A binder for this site on the RNA 2',3'-cyclic phosphodiesterase from Burkholderia had to reconcile two kinds of chemistry. The surface was crowded with arginines, whose charges need partners or water, yet between them lay aromatic and aliphatic side chains and stretches of exposed backbone.

The target sequence was: MNGDRLRVFVALMPDAASRDALHALPVTRGARRTLAAQLHVTLAFIGAIERDRCDALAARLPVLAAAHPLPPQPVERIAWWPSLPRARLIVAELAREPACAALNAALAASLAELGLPADPRPFRPHVTLARLPRDAVGQPAHGGAPGRPVALRFDALTLFESRLSHEGVSHRPIVSAPIACLEHRVPGERT

The starting design, an 85-residue minibinder, was: MEEKIERVVRELREMNLEVEIEYLPNGNVRFTLDGYSWELPRDLFEDLMEFLFEELKEHREHESFPEELGEIIMDFIREERRRRR

The predicted pose of the binder on its target:
Amino acid sequence: MNGDRLRVFVALMPDAASRDALHALPVTRGARRTLAAQLHVTLAFIGAIERDRCDALAARLPVLAAAHPLPPQPVERIAWWPSLPRARLIVAELAREPACAALNAALAASLAELGLPADPRPFRPHVTLARLPRDAVGQPAHGGAPGRPVALRFDALTLFESRLSHEGVSHRPIVSAPIACLEHRVPGERT
Amino acid sequence: MEEKIERVVRELREMNLEVEIEYLPNGNVRFTLDGYSWELPRDLFEDLMEFLFEELKEHREHESFPEELGEIIMDFIREERRRRR
């Protein structure tokens, strides 16, 4: 009934090369791959909020993005969530890289200033690579580190509206703010 | 069952999901998630609650799960409706 309420989340969007790298990661046969344009890291799922609160959050995103340039974000492992026997998602789990963690903390602070709901759970950045039906044939052959180091570059901080319908879930960008990438290199090259 | 339903609803609401459950005079249950509703036979609703109870135990550690949960629920209901036909 709340026509003025929007179900929203804030996400990091990978650049084209990072989308290609994600699509090169293996997934189980029968899994439904996330479309390239839909690949993302959710920073905060906020839920349904009033439009004026959504507008206030949208206004904060460019400042947040400008203040938090990001280095490449390493993929730490490919995992099956919630668990191997009950897998629904195949995900690329990212390392908890400090600059990204700082952006996440700054976003949480902005949500609190706006009186918006926060998720108290720990930050675990990941990209959903594919979804599995309940009766998917075959178990994943490999969880664990990718065979070659993979690091992702994110070039936008985006506020999305998410809608449920009989056709599924759709995401529509409300505002997208550019994020500068500090450098293009494999994590660990500094030492 | 009632304890599982209460825990599922509480955990979903803690994830900022808008959840409503209405028991209908015809014996069905109207389950609402973020403004979208299903009218389910009681047994399908209870199977969904059991499924979510187990899923939420596994997903307690994932902050992005609320975004994915809508798709998971929709898939469960579609699959169960097909199986029961």

All structures and effects on binding described here were computed, not measured at the bench.

In the starting model, the binder's third helix faced target residues including Arg32, Phe45 and Arg134, its second helix lay against Pro82 and Arg88, and its strands met the segment from Leu164 to His166. Each candidate was made by a script from the incumbent, the best design at that point. Throughout, edited residues belong to the binder and their contact partners to the target.

The first candidate, Glu79Tyr/Glu80Gln, replaced two third-helix glutamates that formed salt bridges with Arg134. Introduced into the starting design, it produced no net change in predicted binding. Tyr79 rested against Arg134 and Gln80 found no lasting partner. New backbone hydrogen bonds from the binder to the target's Arg121 may have offset the lost charge pairs.

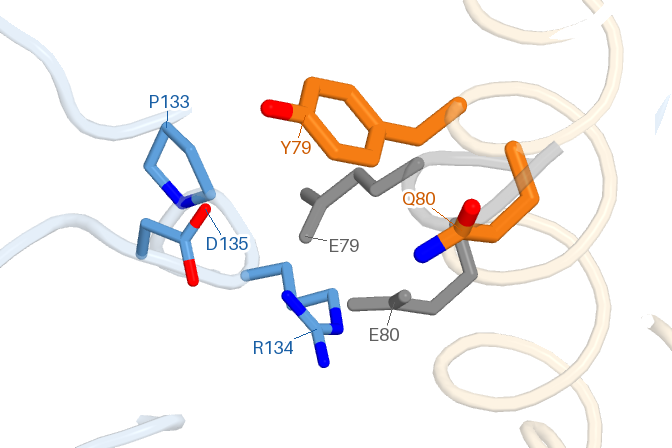
Glu79Tyr/Glu80Gln beside the target's Pro133, Arg134 and Asp135, with old side chains in gray, new ones in orange and target residues in blue. The close-ups each come from a single predicted structure, whose polar contacts are dashed; some don't hold up in repeat predictions, and the text doesn't count them.

In Tyr36Leu/Met74Ile, the outgoing strand tyrosine had lain along Leu164, Ser165 and His166, hydrogen bonding to the His166 backbone, while the helical methionine had touched Leu164, Ser165 and Gly168. The variant won on predicted affinity and became the incumbent. Leu36 kept the tyrosine's packing partners, Ile74 covered Leu164 and Gly168, and the binder's Ser37 backbone and Trp38 gained hydrogen bonds to His166. The more compact side chains plausibly let the strand settle against the target, although neither edit was tested alone.

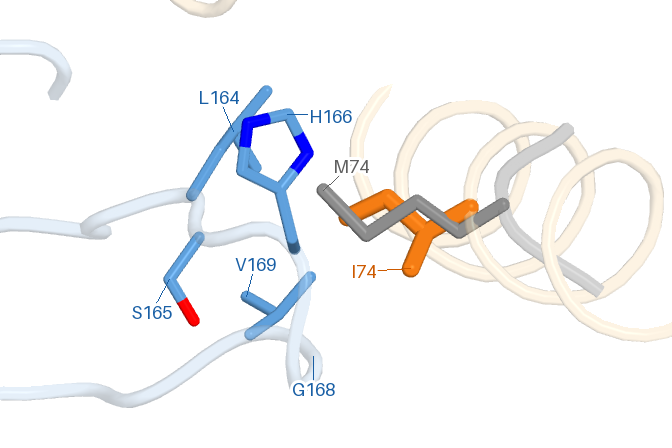
Met74Ile beside the target's Leu164, Ser165 and Gly168.

Glu54Ile/Glu80Arg altered a second-helix glutamate that grazed Arg86 and a third-helix one that paired with Arg134. For modelled binding, the edits were inconsequential. Ile54 made no persistent contact, and Arg80 put a positive charge near Arg134, which suggested that the salt bridge from position 80 contributed little.

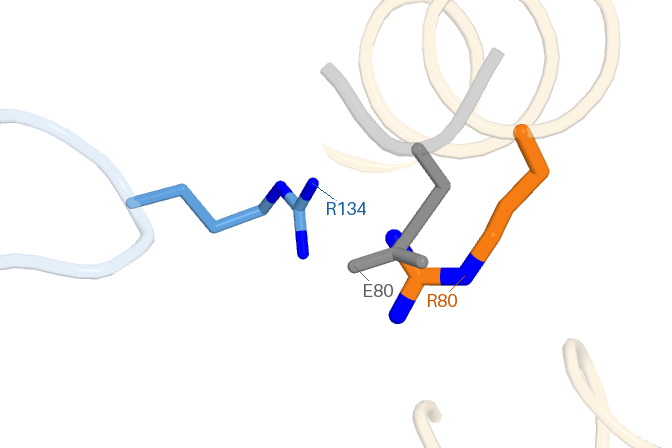
Glu80Arg beside the target's Arg134.

Ser64Asp/Ile74Met changed a loop serine whose backbone bonded to Arg121, together with the isoleucine on Leu164 and Gly168. The variant showed reduced predicted binding. Asp64 lay against Trp81 and His126, Met74 reached only Gly168, and the binder's Trp38 lost its hydrogen bond to His166. Poorer coverage of Leu164 was one possible cause.

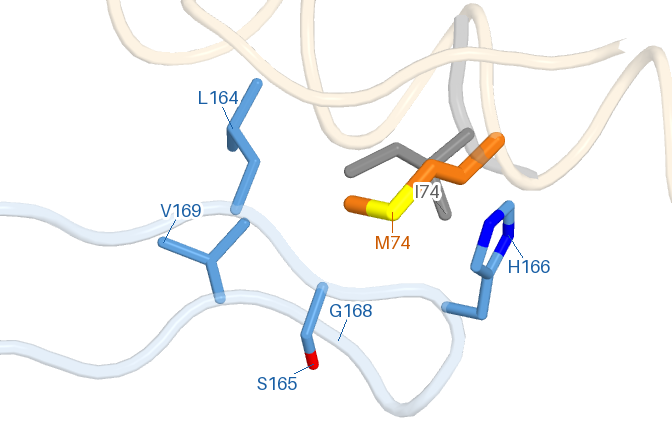
Ile74Met with the target's Leu164, His166 and Gly168.

Glu63Pro/Ser64Asp combined the same serine edit with replacement of a loop glutamate that rested on Trp81 and Arg124. Introduced into the incumbent, it left computed binding about level. Pro63 retained both partners and took over the backbone bond to Arg121, while Asp64 touched Trp81 and Leu89. This pointed to Met74 as the preceding liability, unless the proline was masking a cost of the aspartate.

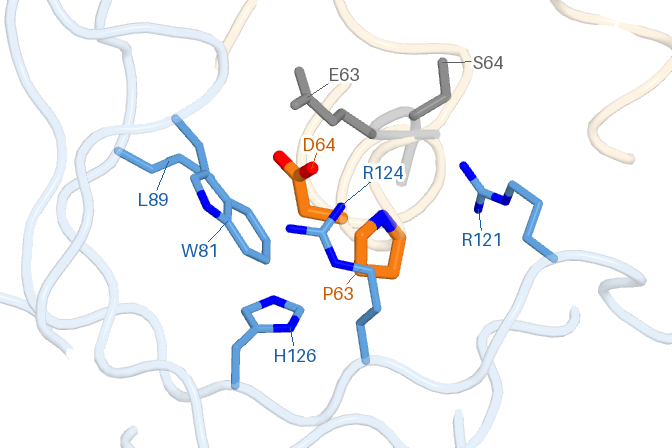
Glu63Pro/Ser64Asp near the target's Trp81, Leu89, Arg121 and Arg124, with the old binder laid onto the new pose.

Asp34Glu/Glu79Asn lengthened a loop aspartate that was salt-bridged to Arg7 and replaced a glutamate that, in this incumbent, only brushed Arg134. The candidate lost heavily on predicted affinity. Both new residues kept their predecessors' contacts, and although the binder's Arg78 lost a hydrogen bond to the Glu167 backbone, the contacts did not explain so large a decline.

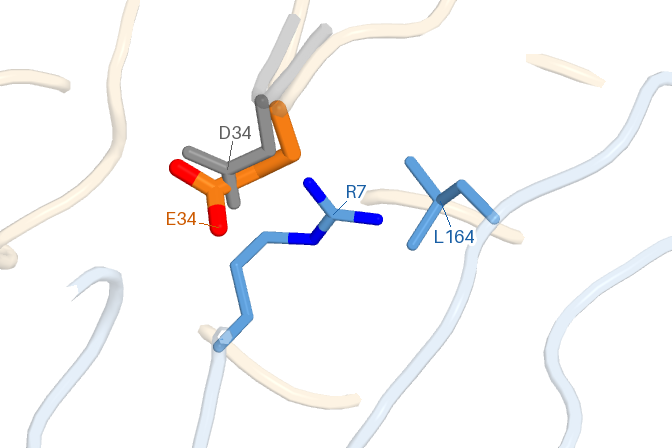
Asp34Glu beside the target's Arg7 and Leu164.

Leu36His/Ile74Asn put polar side chains in place of two aliphatic residues that shared Leu164. For predicted binding, this was harmful. His36 kept the leucine's neighbors and Asn74 bonded to the Ser165 backbone, but position 74 left Leu164, and the binder's Ser37 and Trp38 lost their bonds to His166. The new polar contact apparently could not repay the disruption of this patch.

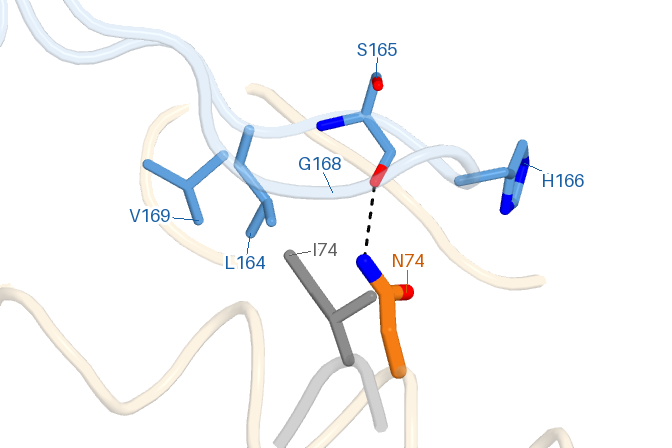
Ile74Asn beside the target's Leu164, Ser165 and His166.

Asn16Leu/Glu63Met edited two loop residues, the first touching Pro117 and the second Trp81 and Arg124. The variant showed essentially unchanged binding in the model. Leu16 spread across Phe45, Ile46 and Pro117, and Met63 moved to Arg121. The added nonpolar contact may have been cancelled as the binder's Phe65 left Trp81 and Leu89.

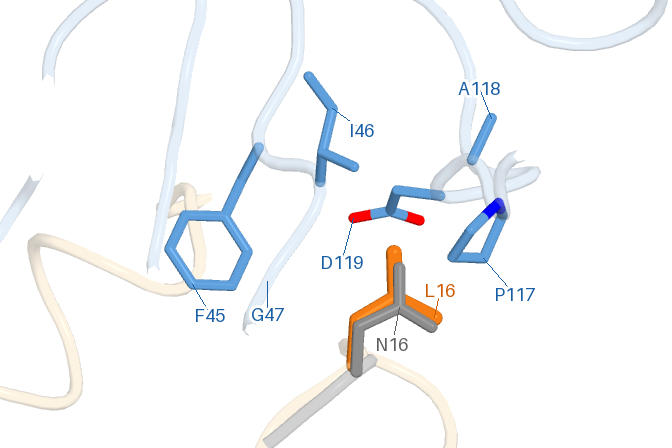
Asn16Leu with the target's Phe45, Ile46 and Pro117.

Glu63Pro/Glu71Gln again replaced the glutamate on Trp81 and Arg124, and neutralized a third-helix glutamate that paired with Arg32 and touched Arg131 and Val169. Introduced into the incumbent, it produced a gain in predicted binding, and both edits were carried forward. Pro63 kept its predecessor's partners, Gln71 traded the salt bridge for a hydrogen bond to the Val169 backbone, and the binder's Asn16 gained bonds to the backbone of Ile46 and Ala48. Proline may have stiffened the loop, while an amide can donate a hydrogen bond that a carboxylate cannot. Their separate contributions remained unresolved.

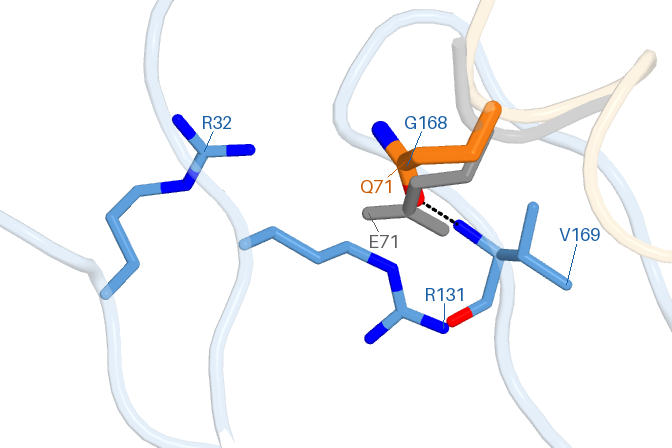
Glu71Gln among the target's Arg32, Arg131, Gly168 and Val169.

Leu17Phe/His62Leu replaced a loop leucine resting on Phe45 and a loop histidine that lay against Trp81 and Pro82 and bonded to the Pro82 backbone. Against the new incumbent, it lost on predicted affinity. Phe17 met Arg7 instead of Phe45, and Leu62 preserved the packing but not the bond to Pro82, which its side chain cannot form. Either loss could have been responsible.

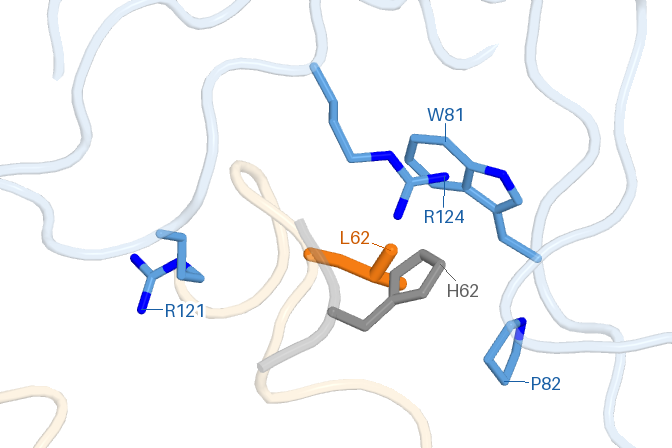
His62Leu beside the target's Trp81, Pro82 and Arg121.

Glu14Arg/His59Trp changed a first-helix residue with no stable target contact and a second-helix histidine lying on Pro82 and Arg86. For computed binding, the pair made little difference. Arg14 stayed unengaged, whereas Trp59 reached Trp81, Pro82, Arg88 and Leu89. The loss of backbone bonds from the binder's Glu61 and Phe65 to Arg121 perhaps balanced this broader packing.

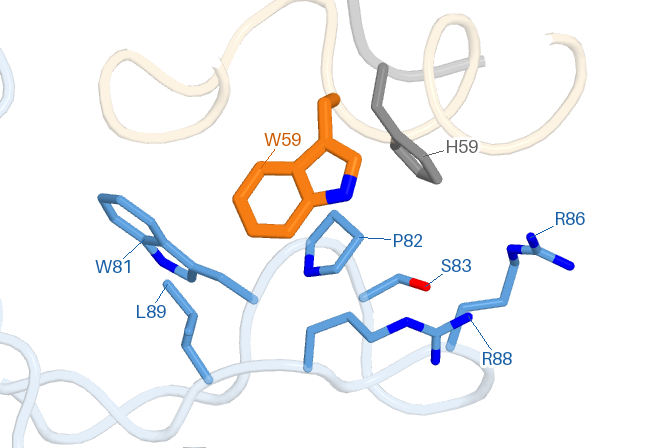
His59Trp with the target's Trp81, Pro82, Arg86, Arg88 and Leu89.

Asn16Phe/Glu55Ser exchanged the asparagine bonded to the backbone of Ile46 and Ala48, along with a second-helix glutamate that bridged Arg86 and Arg88. The variant showed greatly reduced predicted binding. Phe16 lay against Arg7 and Leu164, Ser55 had no lasting partner, and the binder shifted on the target. Removing polar anchors in two separate regions probably unsettled the pose.

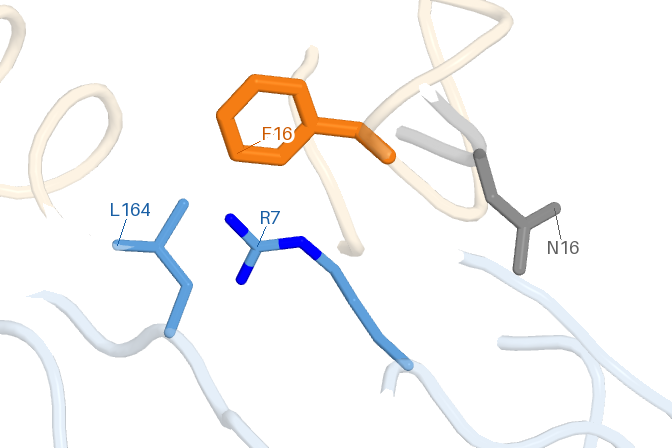
Asn16Phe near the target's Arg7 and Leu164, with the old binder laid onto the new pose.

Asp34Pro/Leu36Met replaced the aspartate paired with Arg7 and the leucine lying along Leu164 to His166. Introduced into the incumbent, it produced no net change in modelled binding. Pro34 still touched Arg7, and Met36 kept the leucine's partners. The salt bridge thus seemed dispensable, and a flexible nonpolar side chain acceptable at position 36.

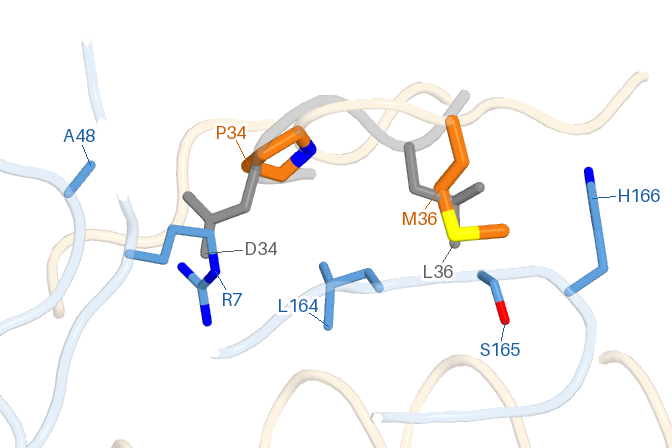
Asp34Pro/Leu36Met beside the target's Arg7, Leu164, Ser165 and His166.

Leu36Tyr/Glu58Ile restored the original tyrosine in place of that leucine and changed a second-helix glutamate without a persistent partner. The candidate lost by a wide margin on predicted affinity. Tyr36 regained its bond to the His166 backbone and Ile58 touched Pro82, but the binder's Ser37 and Trp38 lost their hold on His166. The larger ring may have prevented the strand from seating closely.

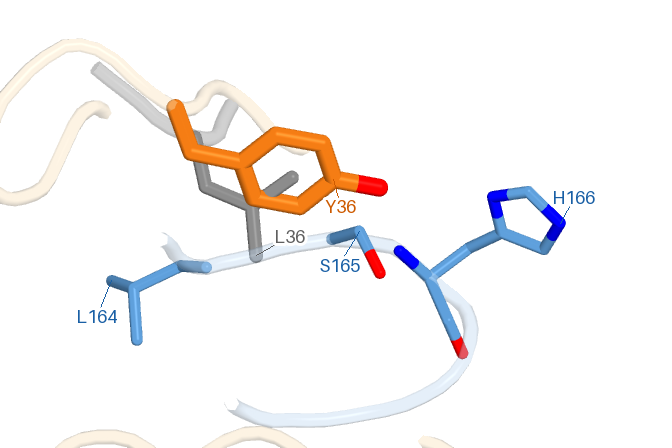
Leu36Tyr beside the target's Leu164, Ser165 and His166.

Leu36Thr/Glu68Trp altered the same leucine and a third-helix glutamate that touched Leu89 and paired with Arg131. For predicted binding, the edits were very harmful. Thr36 kept its neighbors and bonded to the Leu164 backbone, while Trp68 lay among Thr34, Thr128 and His171, bonding to Thr128. The likely costs were the lost salt bridge, a bulky ring in polar surroundings and less nonpolar surface at position 36, though these could not be separated.

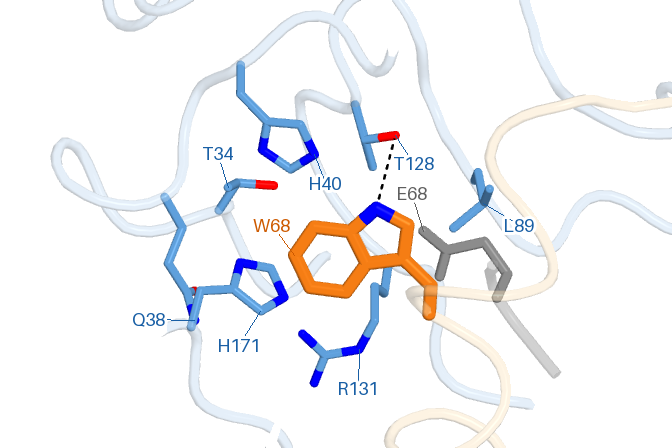
Glu68Trp among the target's Thr34, Leu89, Thr128, Arg131 and His171.

Asp34Glu/Ile72Met lengthened the aspartate paired with Arg7 and replaced a third-helix isoleucine resting on Arg88. The variant showed reduced binding in the model. Glu34 kept the salt bridge, but Met72 only grazed Arg88, and the binder's Phe51 left that arginine too. Looser packing there may have mattered, although both candidates carrying Glu34 had declined, which also cast suspicion on the longer acid.

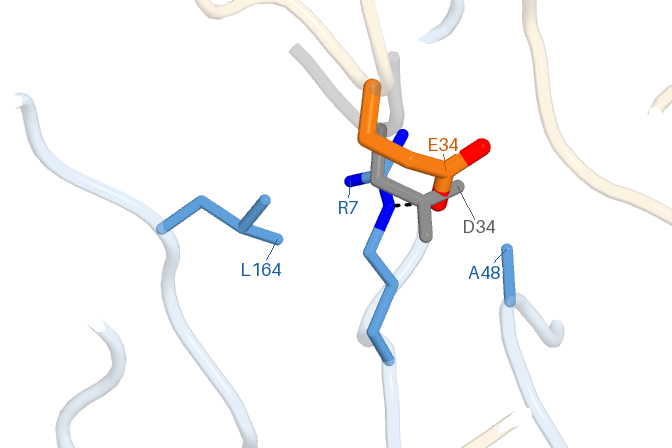
Asp34Glu with the target's Arg7, Ala48 and Leu164.

Leu36Tyr/His59Met replaced the leucine along Leu164 to His166 and the histidine on Pro82 and Arg86. Introduced into the incumbent, it produced a large loss in predicted binding. Met59 found no stable partner, and Tyr36 again bonded to the His166 backbone while the binder's Ser37 and Trp38 lost their bonds to that residue. The recurrence with a different companion edit strengthened the case against tyrosine.

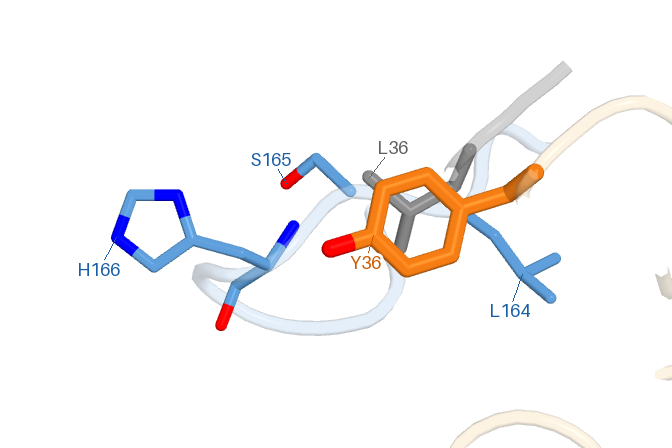
Leu36Tyr against the target's Leu164, Ser165 and His166.

Glu18Ile/Ser64Phe changed a loop glutamate that paired with Arg5 and touched Ala48, and a serine that now only skimmed Trp81 and Leu89. The candidate lost on predicted affinity. Phe64 settled against both of those residues, but Ile18 scarcely reached Ala48, and the binder's Asn16 lost its bonds to Ile46 and Ala48. The aromatic packing apparently did not compensate for the loosened polar contacts.

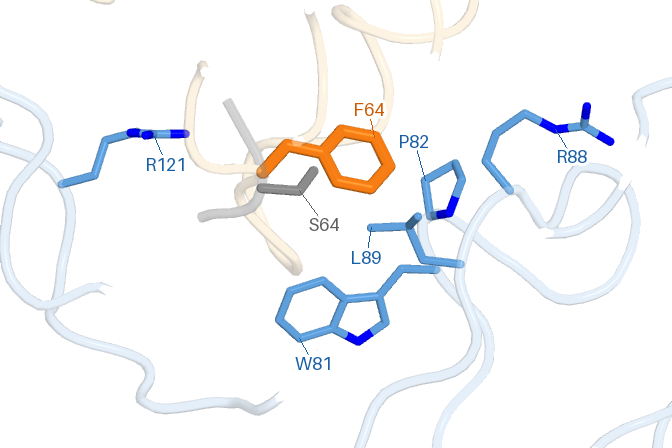
Ser64Phe beside the target's Trp81 and Leu89.

The best design overall carried Tyr36Leu/Glu63Pro/Glu71Gln/Met74Ile. It was predicted to bind far better than the starting design, and its interface was modelled with confidence.

Its sequence was: MEEKIERVVRELREMNLEVEIEYLPNGNVRFTLDGLSWELPRDLFEDLMEFLFEELKEHREHPSFPEELGQIIIDFIREERRRRR

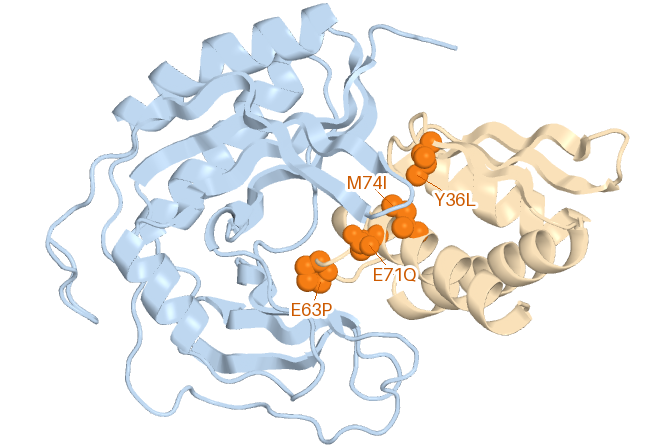
The final complex, with the target in pale blue, the binder in pale orange and the side chains that differ from the start as orange spheres.

Taken together, the predictions favored nonpolar, nonaromatic side chains against the target's Leu164 to Gly168 segment: leucine or methionine at binder position 36 and isoleucine at 74, with the binder's Ser37 and Trp38 free to bond to His166. They also favored proline at 63, against Trp81 and Arg124, combined with glutamine at 71, bonded to the Val169 backbone. On the less direct evidence of paired losses, they supported keeping the binder's Asn16 and His62 for bonds to target backbone, Leu17 and Ile72 for packing on Phe45 and Arg88, and glutamates at 18, 55 and 68 opposite Arg5, the Arg86 and Arg88 pair, and Arg131, respectively. Not every arginine needed an acid, since the salt bridges from positions 34, 71, 79 and 80 could be given up without a net predicted cost. The models disfavored candidates with tyrosine or polar residues at 36, methionine or asparagine at 74, or glutamate at 34, and those that traded the polar anchors for nonpolar bulk.